Mutating a nanobody against scytalone dehydratase-like protein Arp1

Target, Arp1: MPAKVTPEDALYLSAIAFDWADSFDTKSANGQDWDRLRQILAPILNVDYSFLSGPRDESMTAEDFIAFASGENMLGSSLIDTQHLIGASKYNWISETVVQGAHQVRAAHQKYTDSTKATVEAKGHGHALVYIKYSKTGGEWKLCGIKPTMYWSEYNIAKIWGHGG

Starting nanobody: QVQLQESGGGLVQAGGSLRLSCAASERPISDYTMGWFRQAPGREREFLAQINKNGIQTYYAESVKDRTTISRDNAKNTVYLEMNNLNADDTGIYFCAAGRKGFIRRPEKVDYWGQGTQVTVSS

Backbone model:
């Protein structure tokens, strides 16, 4: 029988998942601070955002992942506010060194017409199961892989992600 | 398998603009993330821009984003690069690129290259 993920490890992994989600959601006066996201990433990631026509790359560098995620046509836009609400999570060892988390995620998105944020242009919400892989290197857990899968979306998610034209 | 052929290069005056085309054959470009790189003599290939399979998501190198546009026309199986306000540092060979990985900013992530087209900016 495979060993279960310990409660202590699950708490650490849940903190990493929070930091991943909140890296998109929390904005400062100077925009998003991608250093927090960088701190939780392994140097090399297995990334599969193919459902969004994004990267599918088994060896993506953390810097390239941040460049992708911070793009103006992605969630790096100053005109988009988000909340990635993480629900229940399930953790399993998938190798001797890698844990996979299956995370229920509801991601709310709101796009504004301009920087005053007085007028909402579009809303779009995703209902997803996000698979995140974690590895322990040098005594620290790091995010080393991510694959979002979407159950459905509502409102105008295409306008948020640019799929509708 | 996809074959890429650039065109539209040549001599351009400083301050001018260029529009490059990359005609694809053997496979539809809808299967690939498409991009443009350039290479000055004695230097490494430099990423300029990419556009994803659905034609909506674009990514530009910071150094050129304010004056550069990538686009695609799936009906013509062609990808374009427009660049304005050219200067001598823009001189080089411009390459069309195709990749399956979805983010091809680094040359080693590119699966297929075009032959390249020379652009020379004169003052």
């Amino acid at each position: 029988m495979p060993a279960k993920v310990t409660p202590e490890d699950a708490l650490y992994l849940s903190a990493i998942a929070f930091d991943w989600a909140d890296s998109f959601d929390t904005k400062s006066a100077n925009g998003q601070d991608w250093d927090r996201l960088r701190q939780i990433l392994a140097p090399i990631l297995n990334v599969d955002y193919s459902f969004l026509s994004g990267p599918r790359d088994e060896s993506m560098t953390a810097e390239d992942f941040i460049a992708f995620a911070s793009g103006e046509n992605m969630l790096g836009s100053s005109l988009i506010d988000t909340q990635h609400l993480i629900g229940a999570s399930k953790y399993n060892w998938i190798s001797e060194t890698v844990v996979q988390g299956a995370h229920q995620v509801r991601a709310a998105h709101q796009k504004y017409t301009d920087s005053t944020k007085a007028t909402v242009e579009a809303k779009g919400h995703g209902h997803a199961l996000v698979y995140i892989k974690y590895s322990k290197t040098g005594g620290e857990w790091k995010l080393c892989g991510i694959k979002p899968t979407m159950y459905w979306s509502e409102y105008n998610i295409a306008k948020i992600w640019g799929h509708g034209g | 398998q996809v074959q890429l052929q650039e065109s539209g290069g040549g001599l351009v005056q400083a301050g001018g603009s260029l529009r490059l085309s990359c005609a694809a054959s053997e496979r539809p470009i809808s299967d690939y993330t498409m991009g443009w790189f350039r290479q000055a003599p004695g230097r490494e290939r430099e990423f300029l821009a990419q556009i994803n399979k659905n034609g909506i998501q674009t990514y530009y190198a910071e150094s050129v984003k304010d004056r550069t546009t990538i686009s695609r026309d799936n009906a013509k199986n062609t990808v374009y690069l427009e660049m304005n306000n050219l200067n001598a540092d823009d001189t080089g060979i411009y390459f069309c690129a195709a990749g399956r990985k979805g983010f091809i900013r680094r040359p080693e992530k590119v699966d297929y290259w075009g032959q390249g087209t020379q652009v020379t900016v004169s003052s």

Residues are numbered sequentially along each chain, without an antibody numbering scheme. All structures and binding outcomes here are computed, and none is measured.

The starting binder sits on a patch of Arp1 loop and helix. In CDR3, F103 rests against target P55, M60, D64, A67 and F68. Binder K101 and K109 form salt bridges with target D57, as R105 and R106 do with target D64. In CDR2, I56 and Q57 touch target G162 and M74, and T58 hydrogen-bonds to target N73. Each trial mutates the best binder so far, called the reference.

Trial 1. CDR2 changes N to P at position 52 and T to L at position 58. The variant's predicted binding outperforms the reference. Binder N52 only grazes target L52 and S53, whereas proline packs against S53 and may stiffen the loop. Binder L58 has no hydroxyl but hydrogen-bonds to target N73 through the backbone. Neither mutation can be credited alone, and both carry forward.

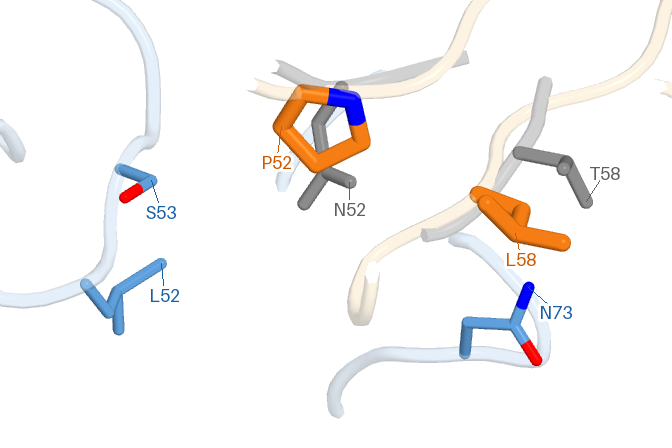
T58L and N52P near target L52, S53 and N73, with old side chains gray, new ones orange and target residues blue. Dashes in these pictures mark polar contacts in a single prediction; the discussion ignores those that don't recur across predictions.

Trial 2. The mutations are N to D at position 54 (CDR2) and G to M at position 102 (CDR3). Together they enhance predicted affinity. Binder position 54 gives up its hydrogen bond to target S53. Methionine lies against target P55 and F68, plausibly covering a nonpolar surface that glycine cannot. The pose shifts, and binder Y59 and R106 gain hydrogen bonds to the backbone of target A67 and S59, respectively. This becomes the reference.

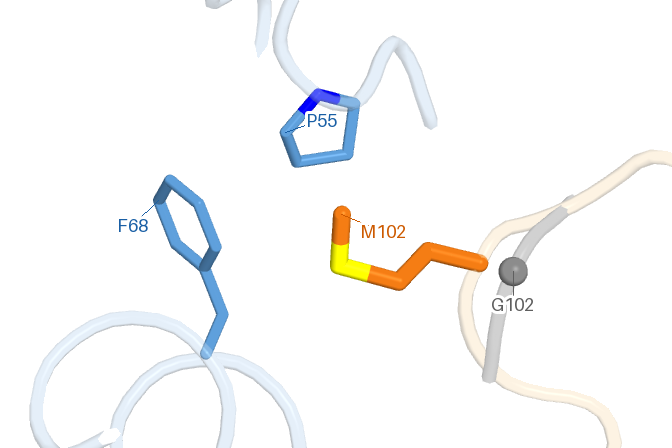
G102M beside target P55 and F68, with the old binder laid onto the new pose.

Trial 3. Annotation for D to K at position 54 with Y to S at position 59, both in CDR2: predicted to reduce affinity. Binder D54 has only a glancing contact with target N73 to lose. Binder Y59 packs against target A67 and hydrogen-bonds to its backbone, and serine, probably too short, does neither. The reference stays.

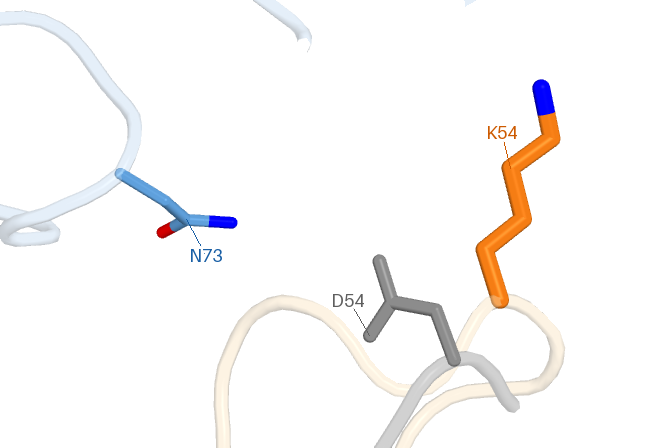
D54K with target N73.

Trial 4. CDR3 takes R to K at position 105 and R to N at position 106. This variant is expected to bind much worse. Binder K105 keeps the salt bridge with target D64, but N106 loses arginine's contacts with target S59 and T61. Lost reach at 106 is a plausible cause, though lysine may also cost something. Neither is kept.

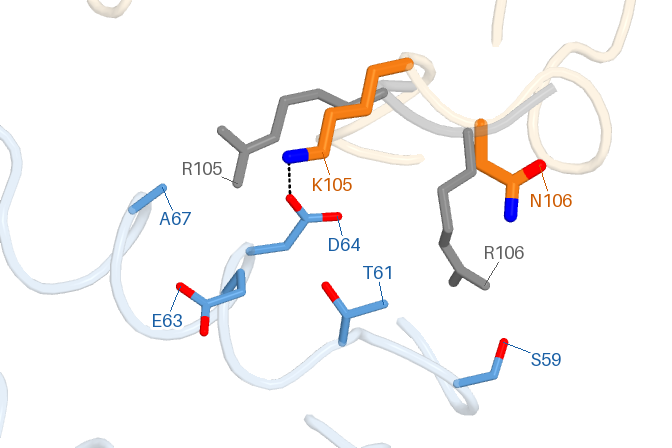
R105K and R106N among target S59, T61, E63, D64 and A67.

Trial 5. With Y to F at position 59 and F to K at position 103, modeling suggests a large loss of affinity. No reliable pose emerges, so the new contacts are unknown. The pair removes binder Y59's hydroxyl and puts a charge in place of the ring that rests on target M60, A67 and F68. Either could matter, and the reference stands.

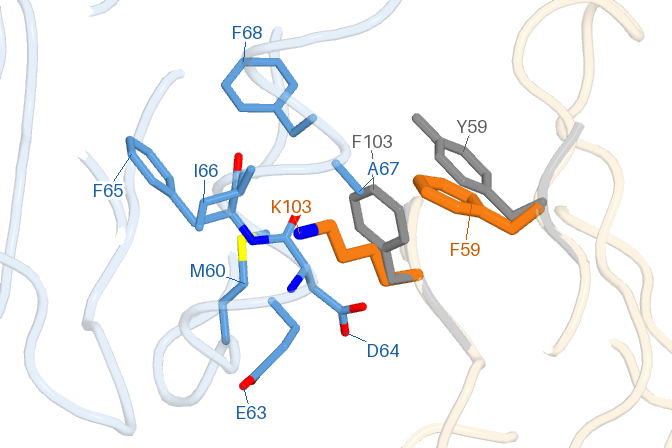
F103K and Y59F laid onto the earlier design's pose, near target M60, D64, A67 and F68.

Trial 6. Noting Y to V at position 59 and K to R at position 101: probably looser than the reference, by prediction. Binder R101 gains a salt bridge with target D57, and R105 gains one with target E63. Valine, however, loses tyrosine's hold on target A67, which the added charge pairs apparently do not repay. Both mutations are dropped.

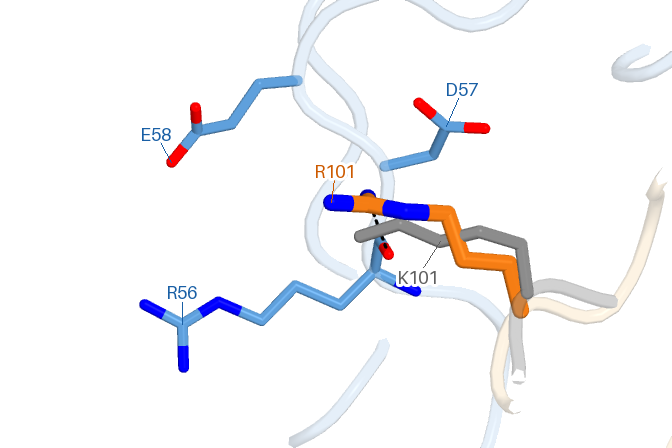
K101R beside target R56, D57 and E58.

Trial 7. Two reversions, P to N at position 52 and M to G at position 102, give predicted binding that underperforms the reference. Binder N52 hydrogen-bonds to the backbone of target S53, but glycine loses the packing against target P55 and F68. The pose shifts, and binder Y59 and R106 lose their hydrogen bonds to the target backbone. The reference is unchanged.

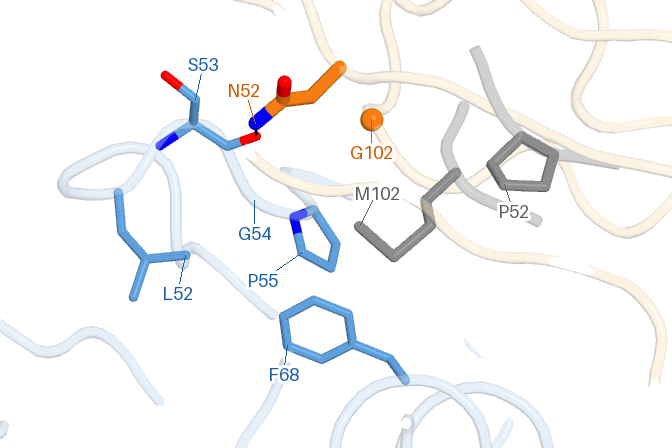
M102G and P52N near target L52, S53, G54, P55 and F68.

Trial 8. Substituting K to R at position 101 and M to G at position 102 sharply reduces predicted affinity. Binder R101 again pairs with target D57, but the pose moves and binder R106 lets go of target S59 and T61. Methionine may help set the binder's orientation. Neither mutation carries forward.

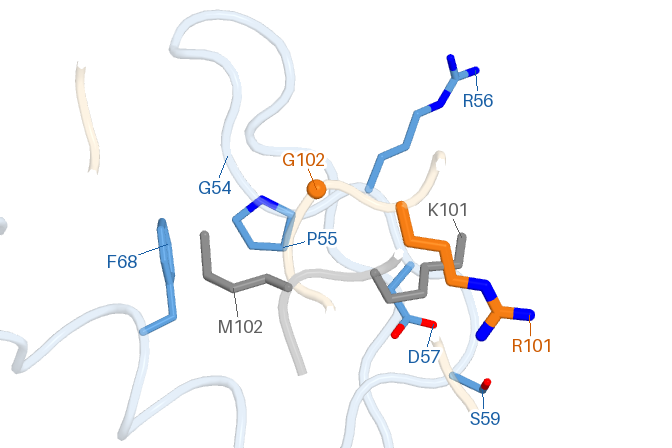
K101R and M102G near target P55, R56, D57 and F68.

Trial 9. Annotation for Q to Y at position 57 (CDR2) with R to H at position 105: predicted to reduce affinity greatly. The model cannot place this variant with confidence. Tyrosine may crowd the spot where binder Q57 meets target G71, and histidine, short and mostly neutral, is unlikely to maintain the salt bridge with target D64. The reference holds.

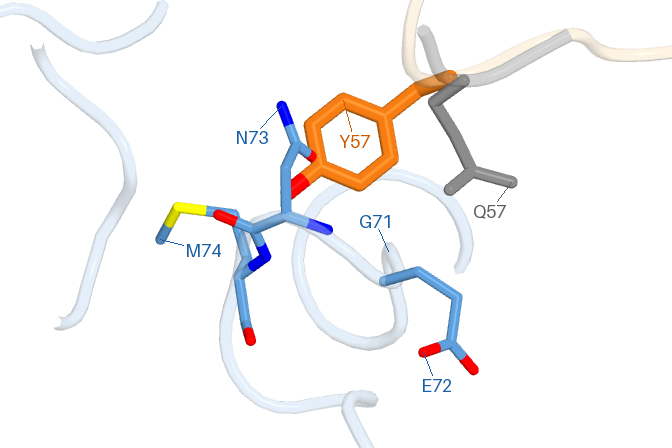
Q57Y laid onto the earlier design's pose, beside target G71, E72, N73 and M74.

Trial 10. The next variant has P to N at position 52 and K to Y at position 101. It is expected to bind the target better. Neither residue at binder position 52 makes steady contact in this pose. At 101, lysine's hydrogen bond to the backbone of target R56 gives way to tyrosine packing against target D57. The ring's broad surface may explain the gain, though it is not tested alone. This is the new reference.

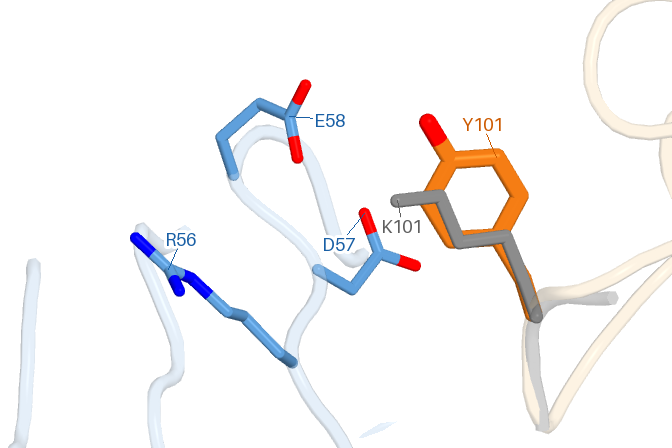
K101Y beside target R56, D57 and E58.

Trial 11. Upon Y to A at position 101 and R to K at position 105, modeling suggests that the binder loses much of its affinity. No dependable pose is found. Alanine removes the ring that lies on target D57, while lysine keeps the charge but lacks arginine's broad hydrogen-bonding group for target D64. Neither is retained.

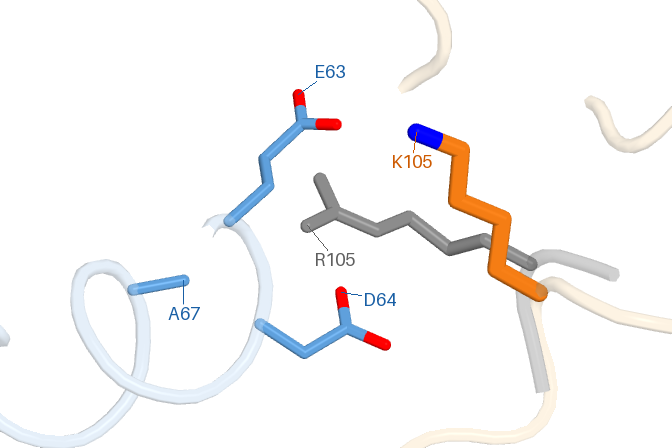
R105K near target E63, D64 and A67.

Trial 12. Noting D to S at position 54 and F to Y at position 103: probably far looser than the reference in the model. Binder position 54 makes no steady contact either way. Binder Y103 keeps the ring's contacts, adds target M60 and hydrogen-bonds to the backbone of target F68. These contacts do not explain the loss, and the reference stays.

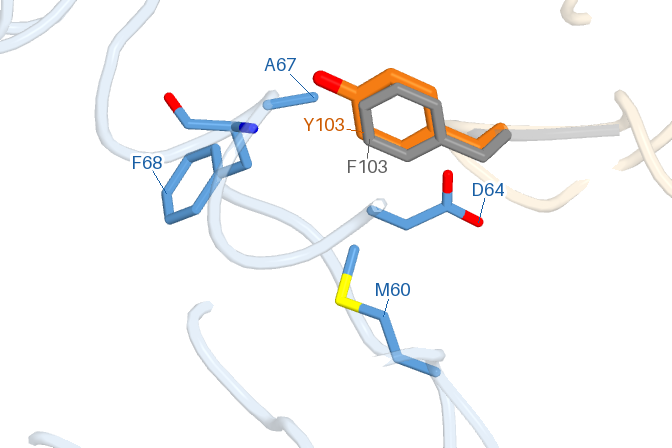
F103Y against target M60, D64, A67 and F68.

Trial 13. With Q to F at position 57 and Y to A at position 101, predicted binding falls far below the reference. The pose is uncertain. Binder Q57 packs against target N73 in the reference, and Y101 against target D57, so the pair may disturb the CDR2 and CDR3 contacts at once. Both are discarded.

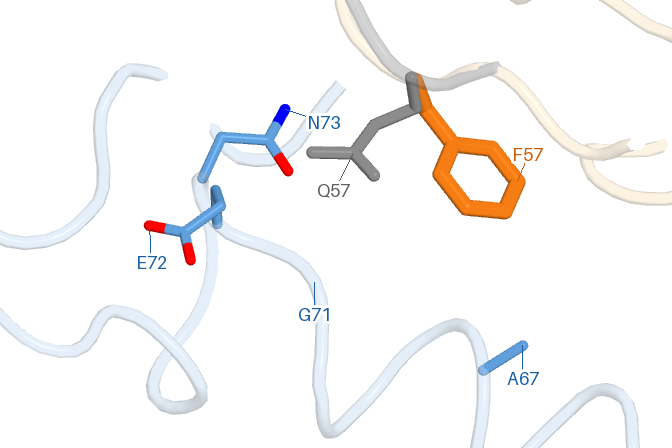
Q57F laid onto the earlier design's pose, near target A67, G71, E72 and N73.

Trial 14. Substituting Y to E at position 59 and Y to L at position 101 reduces predicted affinity. Binder L101 still packs against target D57. Binder E59 only brushes target A67 and loses the hydrogen bond, perhaps because a carboxylate cannot donate one to a backbone carbonyl. The reference is unchanged.

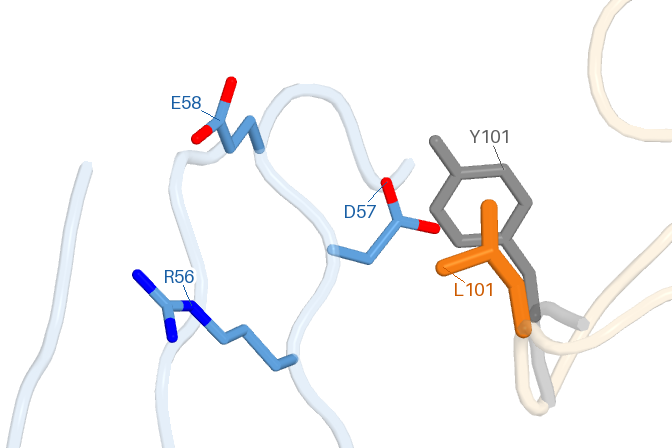
Y101L beside target R56, D57 and E58.

Trial 15. Annotation for Y to S at position 101 with M to G at position 102: predicted to reduce affinity greatly. These small binder residues only skim the target loop, giving up the packing on target D57, P55 and F68. As in the earlier returns to glycine, the pose shifts and binder R106 loses target S59. Neither is kept.

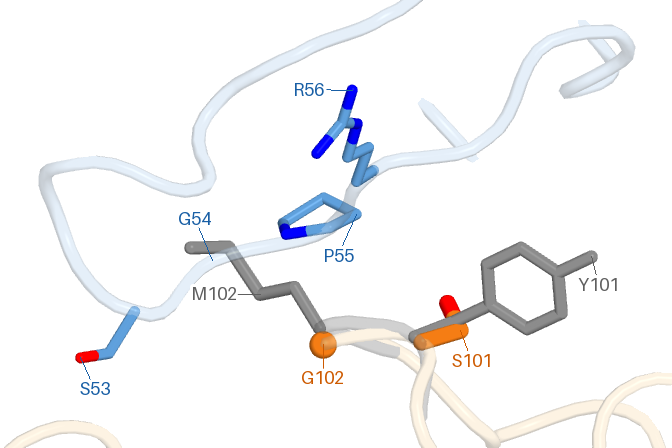
M102G and Y101S near target S53, G54, P55 and R56, with the old binder laid onto the new pose.

Trial 16. This variant has Q to F at position 57 and E to S at position 108 (CDR3). It is expected to bind worse. Binder F57 touches target M74 as well as N73, and position 108 has no steady contact before or after, so the contacts offer no clear cause. The loss is milder than in trial 13, hinting that alanine at 101 contributes there. The reference stands.

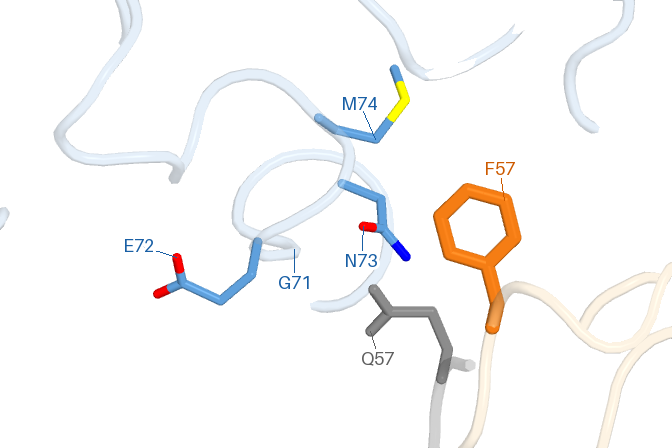
Q57F beside target G71, E72, N73 and M74.

Trial 17. Upon Y to M at position 59 and K to A at position 109 (CDR3), modeling suggests a steep loss of affinity. No trustworthy pose results. Alanine cannot supply binder K109's salt bridge with target D57 or its hydrogen bonds to target S59, and methionine lacks tyrosine's hydroxyl for target A67. Both are dropped.

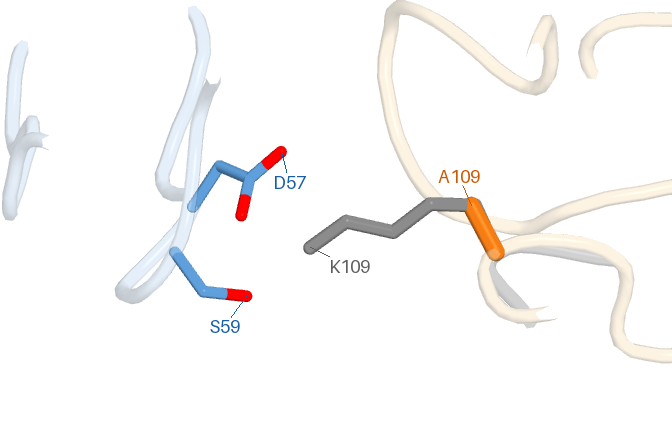
K109A laid onto the earlier design's pose, beside target D57 and S59.

The best design comes from trial 10 and is predicted, with a confidently modeled interface, to bind far better than the start. It carries N to D at position 54, T to L at position 58, K to Y at position 101 and G to M at position 102.

Final nanobody: QVQLQESGGGLVQAGGSLRLSCAASERPISDYTMGWFRQAPGREREFLAQINKDGIQLYYAESVKDRTTISRDNAKNTVYLEMNNLNADDTGIYFCAAGRYMFIRRPEKVDYWGQGTQVTVSS

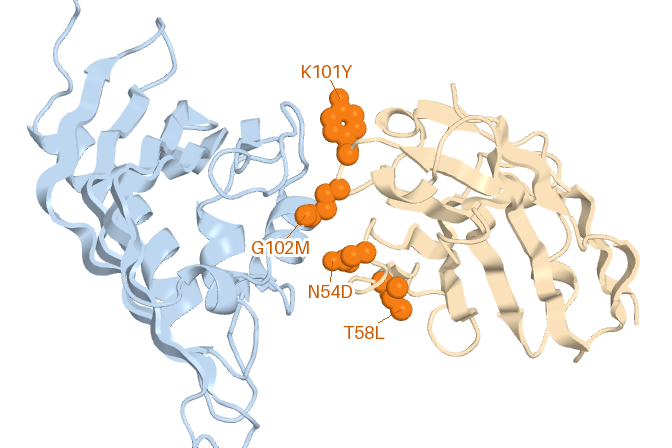
The final complex, with the target pale blue, the binder pale orange and side chains that differ from the start as orange spheres.

Because every trial pairs mutations, single-position preferences remain inferences. The predictions favor a bulky CDR3 core: tyrosine at 101 against target D57, methionine at 102 over target P55 and F68, and phenylalanine at 103 on target D64, A67 and F68. Around it they favor long basic side chains: R105 for target D64, R106 for target S59 and T61, and K109 for target D57 and S59. In CDR2 they favor Y59, with its ring and hydroxyl, at target A67, and Q57 at target N73.

The predictions disfavor small residues at binder positions 101 and 102, aromatics at 57, and replacing Y59, F103 or those basic residues, even conservatively. An extra salt bridge or hydrogen bond does not by itself improve predicted binding.